Mutating an antibody against the chaperone SycN

The starting design was an antibody Fv set against SycN, a type III secretion chaperone from Betaproteobacteria.

Target sequence: MSNGYADIALAEFCQRNRLPELRFDSQGLCHLLLDGDLPVTLRNVPQRQRVTVIVQVQPQLPDHPSRAWLEASLSAALNPMLDDQPGLGWHPEMGVVAYAHLDQSPDTAAQLETTLAQLAEWVRDWRETHAR

Starting design: VH: QVQLQQSDAELVKPGASVKISCKASGYNFTNNAMHWAKQKPEQGLEWIGYINPDTGYTKYNEKFKGKATLTADKSSSTAYMQLNSLTSEDSAVYFCKRNSKNHWGQGTTLTVSS VL: DIQMTQSPASLSVSVGETVTITCRASENIFVLLAWYQQKQGKSPQLLVYAASKLADGVPSRFSGSGSGTQYSLKINSLQSEDFGSYYCQHSLSRPYTFGGGTRLEIK

This is the structural model for those sequences.
């Protein structure tokens, strides 16, 4: 089943932010770059009636992660289990990522904007204290 | 309970330097960047920069490069801001702030007077 | 640098009135905008983040809205404790600039 709310939400997001009309590709992905340094991937998950917002924290794992980095990253990885956001993970093509799920609803476009803003702020705080 | 305790008000002469402190408690000091802001009396706020207290890495607003120097002491959980070559334009209240979170120090008033 | 233009600079109003303060960014900030309240002699306190989300403990008479370059803070049914100064700040890119502030005074 196609995710009609996801397509509508993406169109409204683009209109509100004066972006070109973006669409989900055949894999259900949409990519954009915030302020030139914050890669964002939106993932349409029609089987779960969800959109996932994914923000790249950094392109690669640290070569020699500190104990503090490991503790922080593993703690953040538990956020979804504790009904918190964002989660943190590693993907071979996207790097270290922070993510949050949105449920489909009439408000999905507004949720997308605020979730992206919250994730972007979280990633910037992370970069200031854990990257480098 | 998170607390950021700043040093007392300073009255200094033009041309001098001053070092303002911000002592943190109630959270992990080294896992949270410390931001600094300037507020002239009854005027707006300006972001100065931040320091990573674990590594000492700093990033400055271009306007404050050369004016402000940020440092941190992990053993005392204290961040510092030094202001150099003071002029009357540096008279302001200065705040420390824990990264993006709503935790501000109480402010340190700096008065530069001849 | 992204410039934040806040208006009005000051406002004299009575308890019970509704107030709207605006903030315009020089470029799209993608709702990466916060509102702070500052009472005289105190540090700023977060009211709103992500343009529209109320910080914990903030009364529902406060609301934030906007997208793109134009944002607003609305205070319904003003209370005596709401007088003070208000600032917007973006967090899209460094430097994280503030609006010039709005001083809200009792008429």

The antibody lay mainly along the target's helical stretch from Glu113 to His130. Light-chain loops covered the earlier part and reached across to target Asn17 and Leu34, while heavy-chain loops gathered around target Asp125 and Glu128. Numbering is sequential along each chain. All structures and changes in binding here were computed, and none was checked by measurement.

The first variant, light-chain Leu32Val, shortened a side chain resting on target Ala117 and Ala120. It ranked better and became the incumbent, the design to beat. Valine kept only the Ala117 contact, while light-chain Ser91 gained a hydrogen bond to target Glu121. A smaller residue may have let neighboring loops settle against the helix.

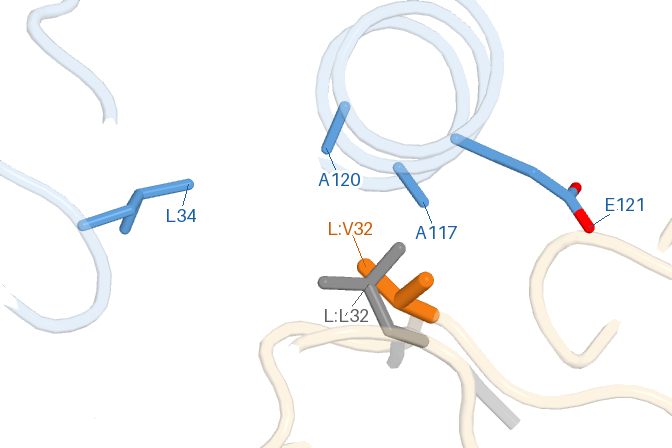
Light-chain Leu32Val, with the old side chain in gray, the new one in orange, and target Leu34, Ala117, Ala120 and Glu121 in blue. Each close-up shows one of several predicted models, with close polar atoms joined by dashes; the description keeps to bonds found in a majority of the models.

Light-chain Ala50Phe put an aromatic ring where a methyl group had met target Thr114. The variant ranked far worse, and the model could not place it reliably. The ring probably needed more room than the site offered.

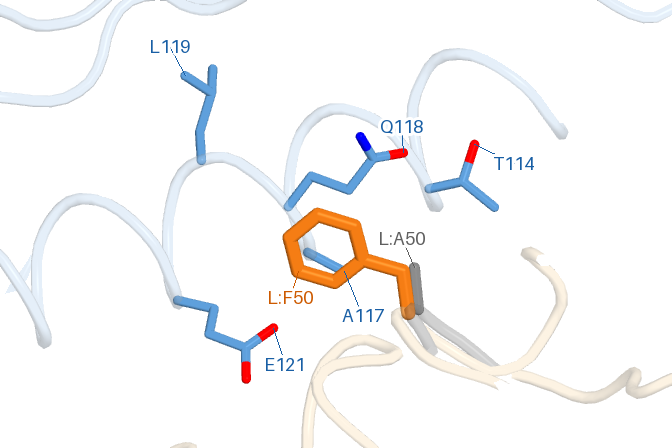
Light-chain Ala50Phe, overlaid on the earlier pose beside target Thr114, Ala117 and Gln118.

Light-chain Phe30Val removed a ring lying against target Asn17, Leu19 and Leu34. By the model, binding became far less likely. Valine touched target Phe13 and Leu34 but lost the other two, suggesting it was too small to cover this largely hydrophobic patch.

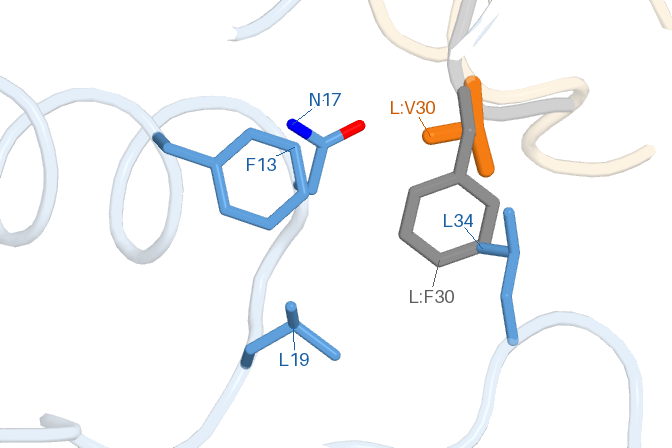
Light-chain Phe30Val with target Phe13, Asn17, Leu19 and Leu34.

Heavy-chain Ala33Thr changed a residue whose backbone hydrogen-bonded to target Thr129. It ranked far worse, with no dependable binding geometry. Where the backbone came so close to the target, a branched side chain may not have fitted.

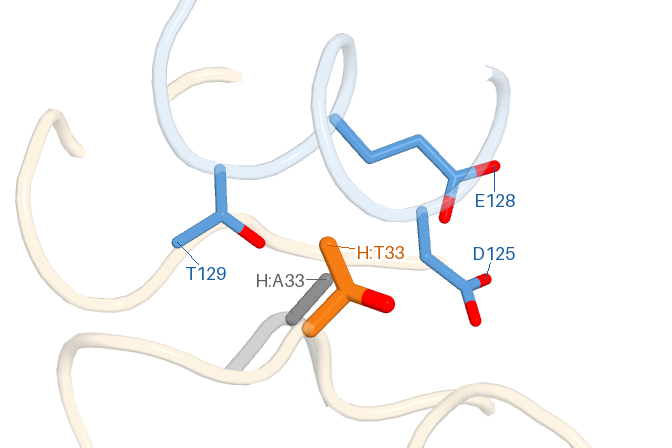
Heavy-chain Ala33Thr, overlaid on the earlier pose beside target Asp125, Glu128 and Thr129.

Light-chain Ala50Gly took away the methyl group touching target Thr114. The ranking was far worse, and the antibody's placement became uncertain. Since phenylalanine had also failed, alanine seemed to offer a useful balance: a little packing, without a ring's bulk or glycine's flexibility.

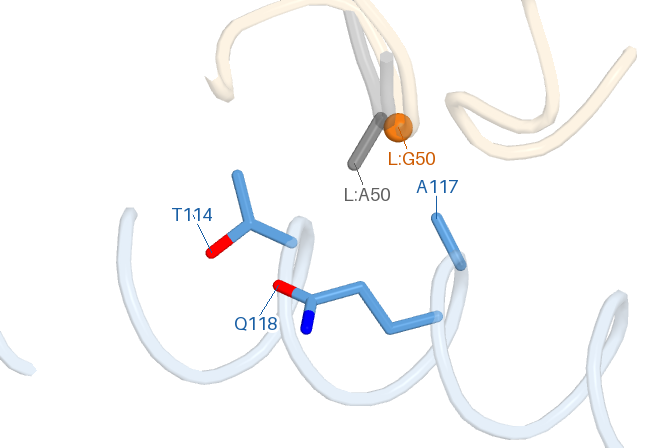
Light-chain Ala50Gly, overlaid on the earlier pose beside target Thr114, Ala117 and Gln118.

Light-chain Val31Ala trimmed a side chain next to target Glu113. The model judged this variant more likely to bind, making it the incumbent. Alanine still met Glu113, and light-chain Asn28, Phe30 and Ala50 gained packing against target Asn17, Phe13 and Ala117, respectively, although light-chain Ser91 lost its bond to target Glu121. Less bulk apparently allowed a closer fit nearby.

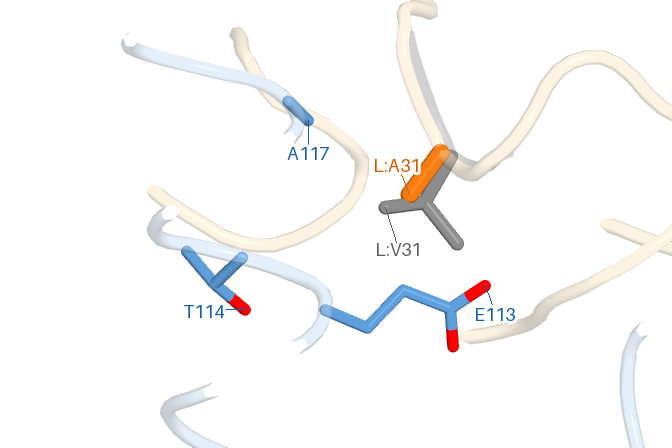
Light-chain Val31Ala with target Glu113, Thr114 and Ala117.

Light-chain Ser91Leu replaced a serine that hydrogen-bonded to target Arg124 through both backbone and side chain. The ranking hardly moved, so serine stayed. Leucine only grazed target Glu121 and Arg124. Glu121 gained contacts with light-chain Val32 and Ala50 while losing one with heavy-chain Ser100, so gains and losses may have canceled.

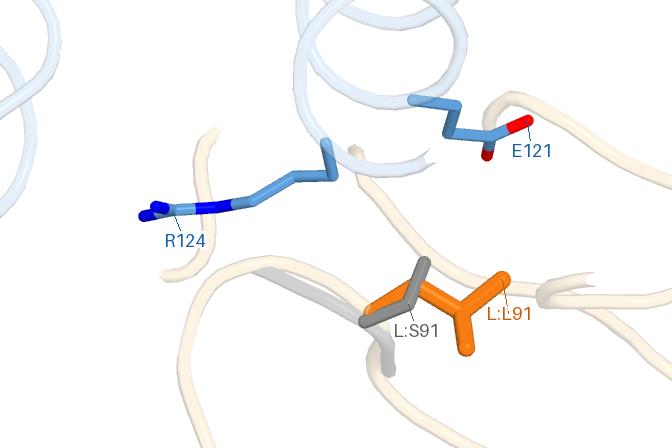
Light-chain Ser91Leu with target Glu121 and Arg124.

Heavy-chain Asn52Tyr enlarged a residue that hydrogen-bonded to the backbone of target Glu128. Predicted binding was far less likely, and no trustworthy pose emerged. Tyrosine was plausibly too large to sit so near the target's main chain.

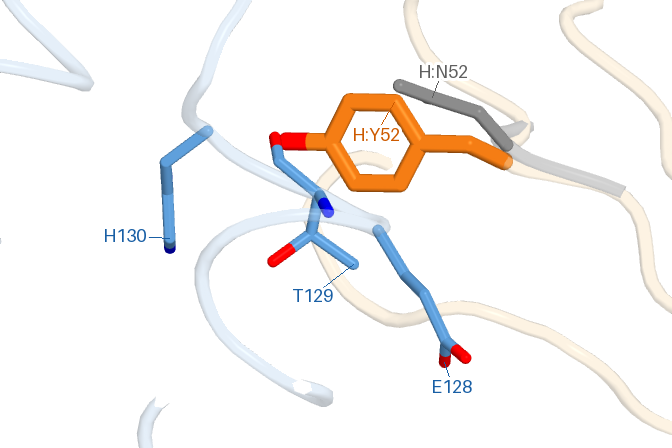
Heavy-chain Asn52Tyr, overlaid on the earlier pose beside target Glu128, Thr129 and His130.

Heavy-chain Tyr50Leu exchanged the ring lying against target Glu128 for an aliphatic side chain. It ranked worse and was set aside. Leucine still touched Glu128, so the contacts did not explain the drop.

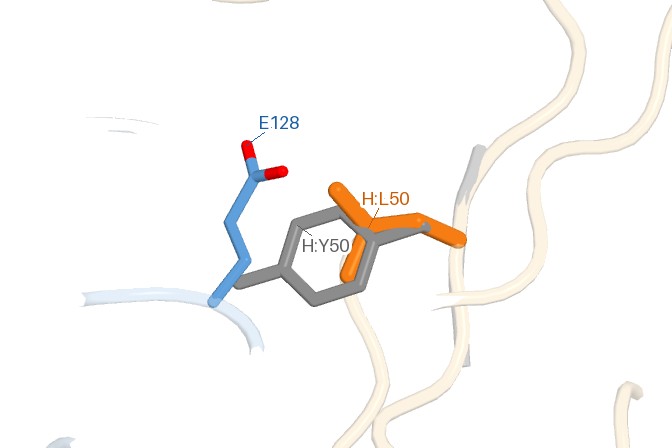
Heavy-chain Tyr50Leu with target Glu128.

Heavy-chain Tyr57Arg introduced a positive charge where tyrosine had leaned on the target's terminal Arg132. The variant ranked about level with the incumbent and was not kept. Arginine merely brushed target Ala131, suggesting that the original contact at this edge mattered little.

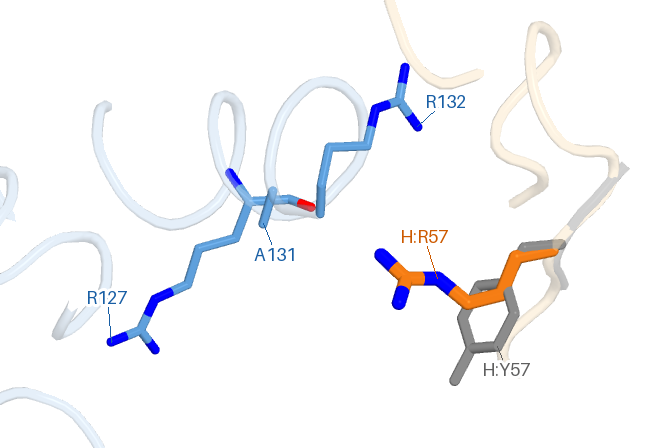
Heavy-chain Tyr57Arg with target Arg127, Ala131 and Arg132.

The next variant combined light-chain Phe30Leu/Ala50Leu/Leu92Met/Tyr96Phe. Phe30 had touched target Phe13, Asn17 and Leu34, Ala50 target Ala117, and Leu92 target Asp35, while Tyr96 had met target Arg124 and hydrogen-bonded to Glu128. The combination ranked far worse and could not be positioned with confidence. The earlier losses at light-chain positions 30 and 50 made those mutations suspects, but neither was isolated here.

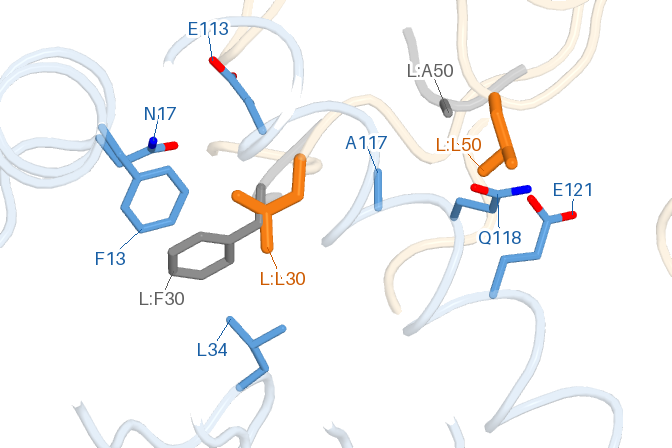
Light-chain Phe30Leu/Ala50Leu with target residues including Phe13, Asn17, Leu34 and Ala117.

Heavy-chain Asn31Ser/Tyr57Asn came together with light-chain Ala31Val/Ser91Thr. Heavy-chain Asn31 had skimmed target Ala68, Thr129 and His130, and Tyr57 had rested on target Arg132. Light-chain Ala31 had met target Glu113, and Ser91 had bonded to target Arg124. This set ranked worse, leaving the incumbent in place. The new heavy-chain serine made only faint contact and the asparagine nothing steady, while both light-chain replacements kept their partners. However, light-chain Phe30, Ala50 and Ser52 lost contacts with target Phe13, Ala117 and Thr114, respectively. Restoring valine may have undone the closer fit, though the other mutations could have contributed.

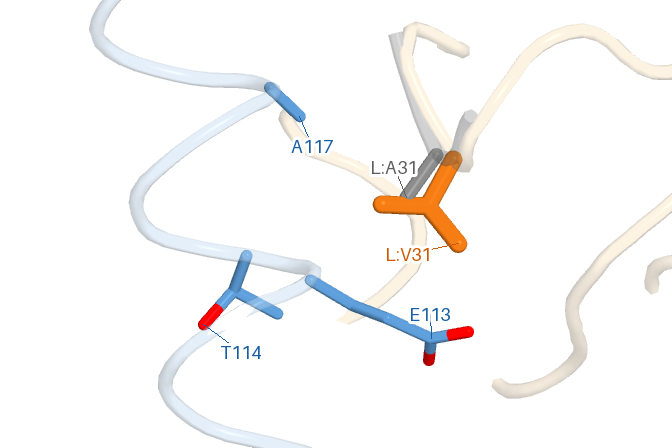
Light-chain Ala31Val with target Glu113, Thr114 and Ala117.

Another variant joined heavy-chain Tyr50Leu/Asn52Ser to light-chain Lys53Arg/Tyr96Arg. Both heavy-chain residues had contacted target Glu128. Light-chain Lys53 had lain against target Thr114 and Gln118, and Tyr96 had engaged target Arg124 and Glu128. The variant ranked better, and all four mutations passed into the new incumbent.

Light-chain Arg53 hydrogen-bonded to target Thr114, Thr115 and Gln118, and light-chain Arg96 formed a salt bridge with target Glu121. Heavy-chain Leu50 stayed against target Glu128, while heavy-chain Ser52 and Thr55 bonded to the target backbone at Thr129 and Ala131. Losses included the bond from heavy-chain His35 to target Glu128. Arginine's charge and multiple hydrogen-bond donors probably suited this polar, acidic helix, but no single mutation could be credited. Heavy-chain Tyr50Leu had hurt on its own, so its cost was presumably outweighed or changed by its companions.

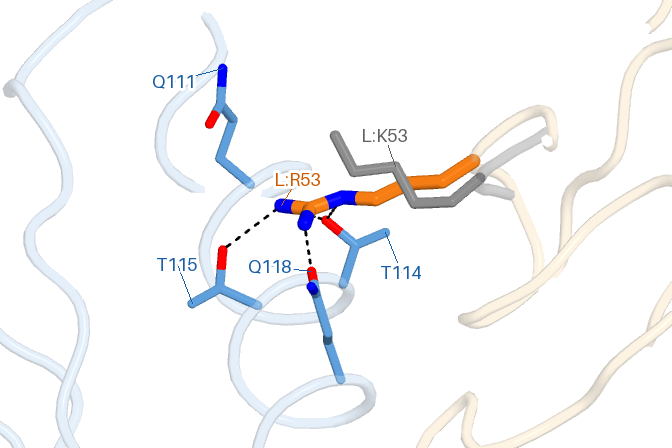
Light-chain Lys53Arg with target Gln111, Thr114, Thr115 and Gln118.

Light-chain Tyr49Leu altered a framework residue that now scarcely reached target Gln118. By the model, binding was about as likely as before, and tyrosine remained. Leucine packed against Gln118, but that contact apparently added little.

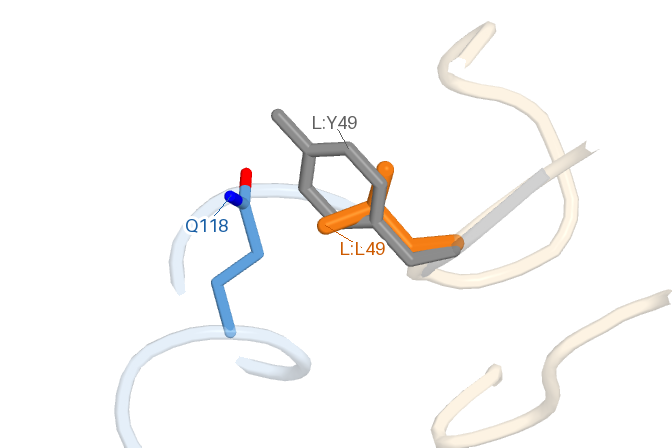
Light-chain Tyr49Leu with target Gln118.

Heavy-chain Asn31Gln/Tyr57His was paired with light-chain Ser52Lys/Leu92Ile. Heavy-chain Asn31 had grazed target Ala68, Ala72, Thr129 and His130, and Tyr57 had met target Ala131. Light-chain Ser52 had brushed target Thr114, and Leu92 had contacted target Asp35 and Arg124. The ranking was essentially unchanged, and the incumbent held. Glutamine and histidine added hydrogen bonds to the target backbone at Ala68 and Arg132, lysine stayed peripheral, and isoleucine kept leucine's contacts. Heavy-chain Ser52 moved its bond from target Thr129 to Glu128. These rearrangements, many at the rim, seemed to bring no net benefit.

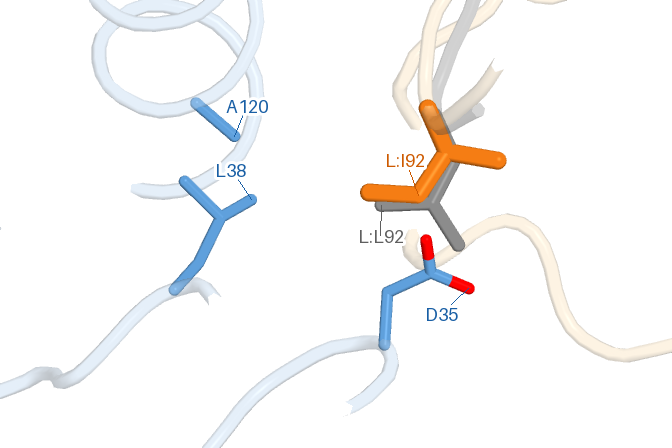
Light-chain Leu92Ile with target Asp35, Leu38 and Ala120.

The best design overall carried heavy-chain Tyr50Leu/Asn52Ser and light-chain Val31Ala/Leu32Val/Lys53Arg/Tyr96Arg. It ranked far better than the start, with a confidently predicted interface.

Final design: VH: QVQLQQSDAELVKPGASVKISCKASGYNFTNNAMHWAKQKPEQGLEWIGLISPDTGYTKYNEKFKGKATLTADKSSSTAYMQLNSLTSEDSAVYFCKRNSKNHWGQGTTLTVSS VL: DIQMTQSPASLSVSVGETVTITCRASENIFAVLAWYQQKQGKSPQLLVYAASRLADGVPSRFSGSGSGTQYSLKINSLQSEDFGSYYCQHSLSRPRTFGGGTRLEIK

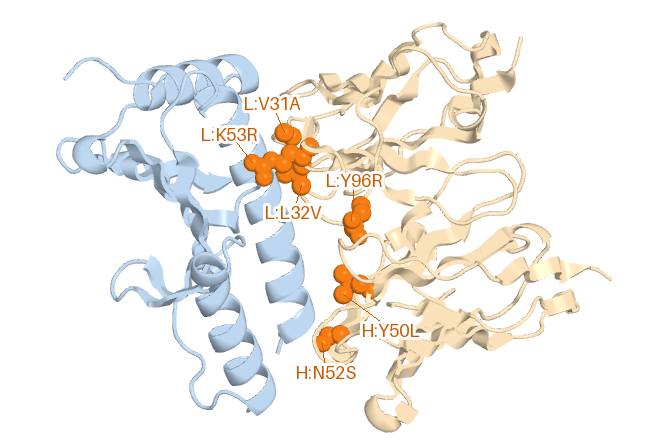
The final complex, with the target in pale blue, the antibody in pale orange, and side chains that differ from the start as orange spheres.

Against SycN, the predictions favored small hydrophobic side chains facing target Glu113 to Ala117, namely light-chain Ala31, Val32 and Ala50, and an aromatic light-chain Phe30 over target Asn17 and Leu34. The helix's polar residues were matched by hydrogen-bond donors and positive charges: light-chain Arg53 at target Thr114, Thr115 and Gln118, light-chain Arg96 and the unmutated Arg94 at target Glu121 and Glu128, and heavy-chain Ser100 at target Asp125. The two new arginines were supported only as part of a combination. Near target Thr129, the model preferred compact residues such as heavy-chain Ala33 and Ser52. The changes it argued against were adding bulk at those two positions, shrinking light-chain Phe30, and making light-chain Ala50 either larger or smaller.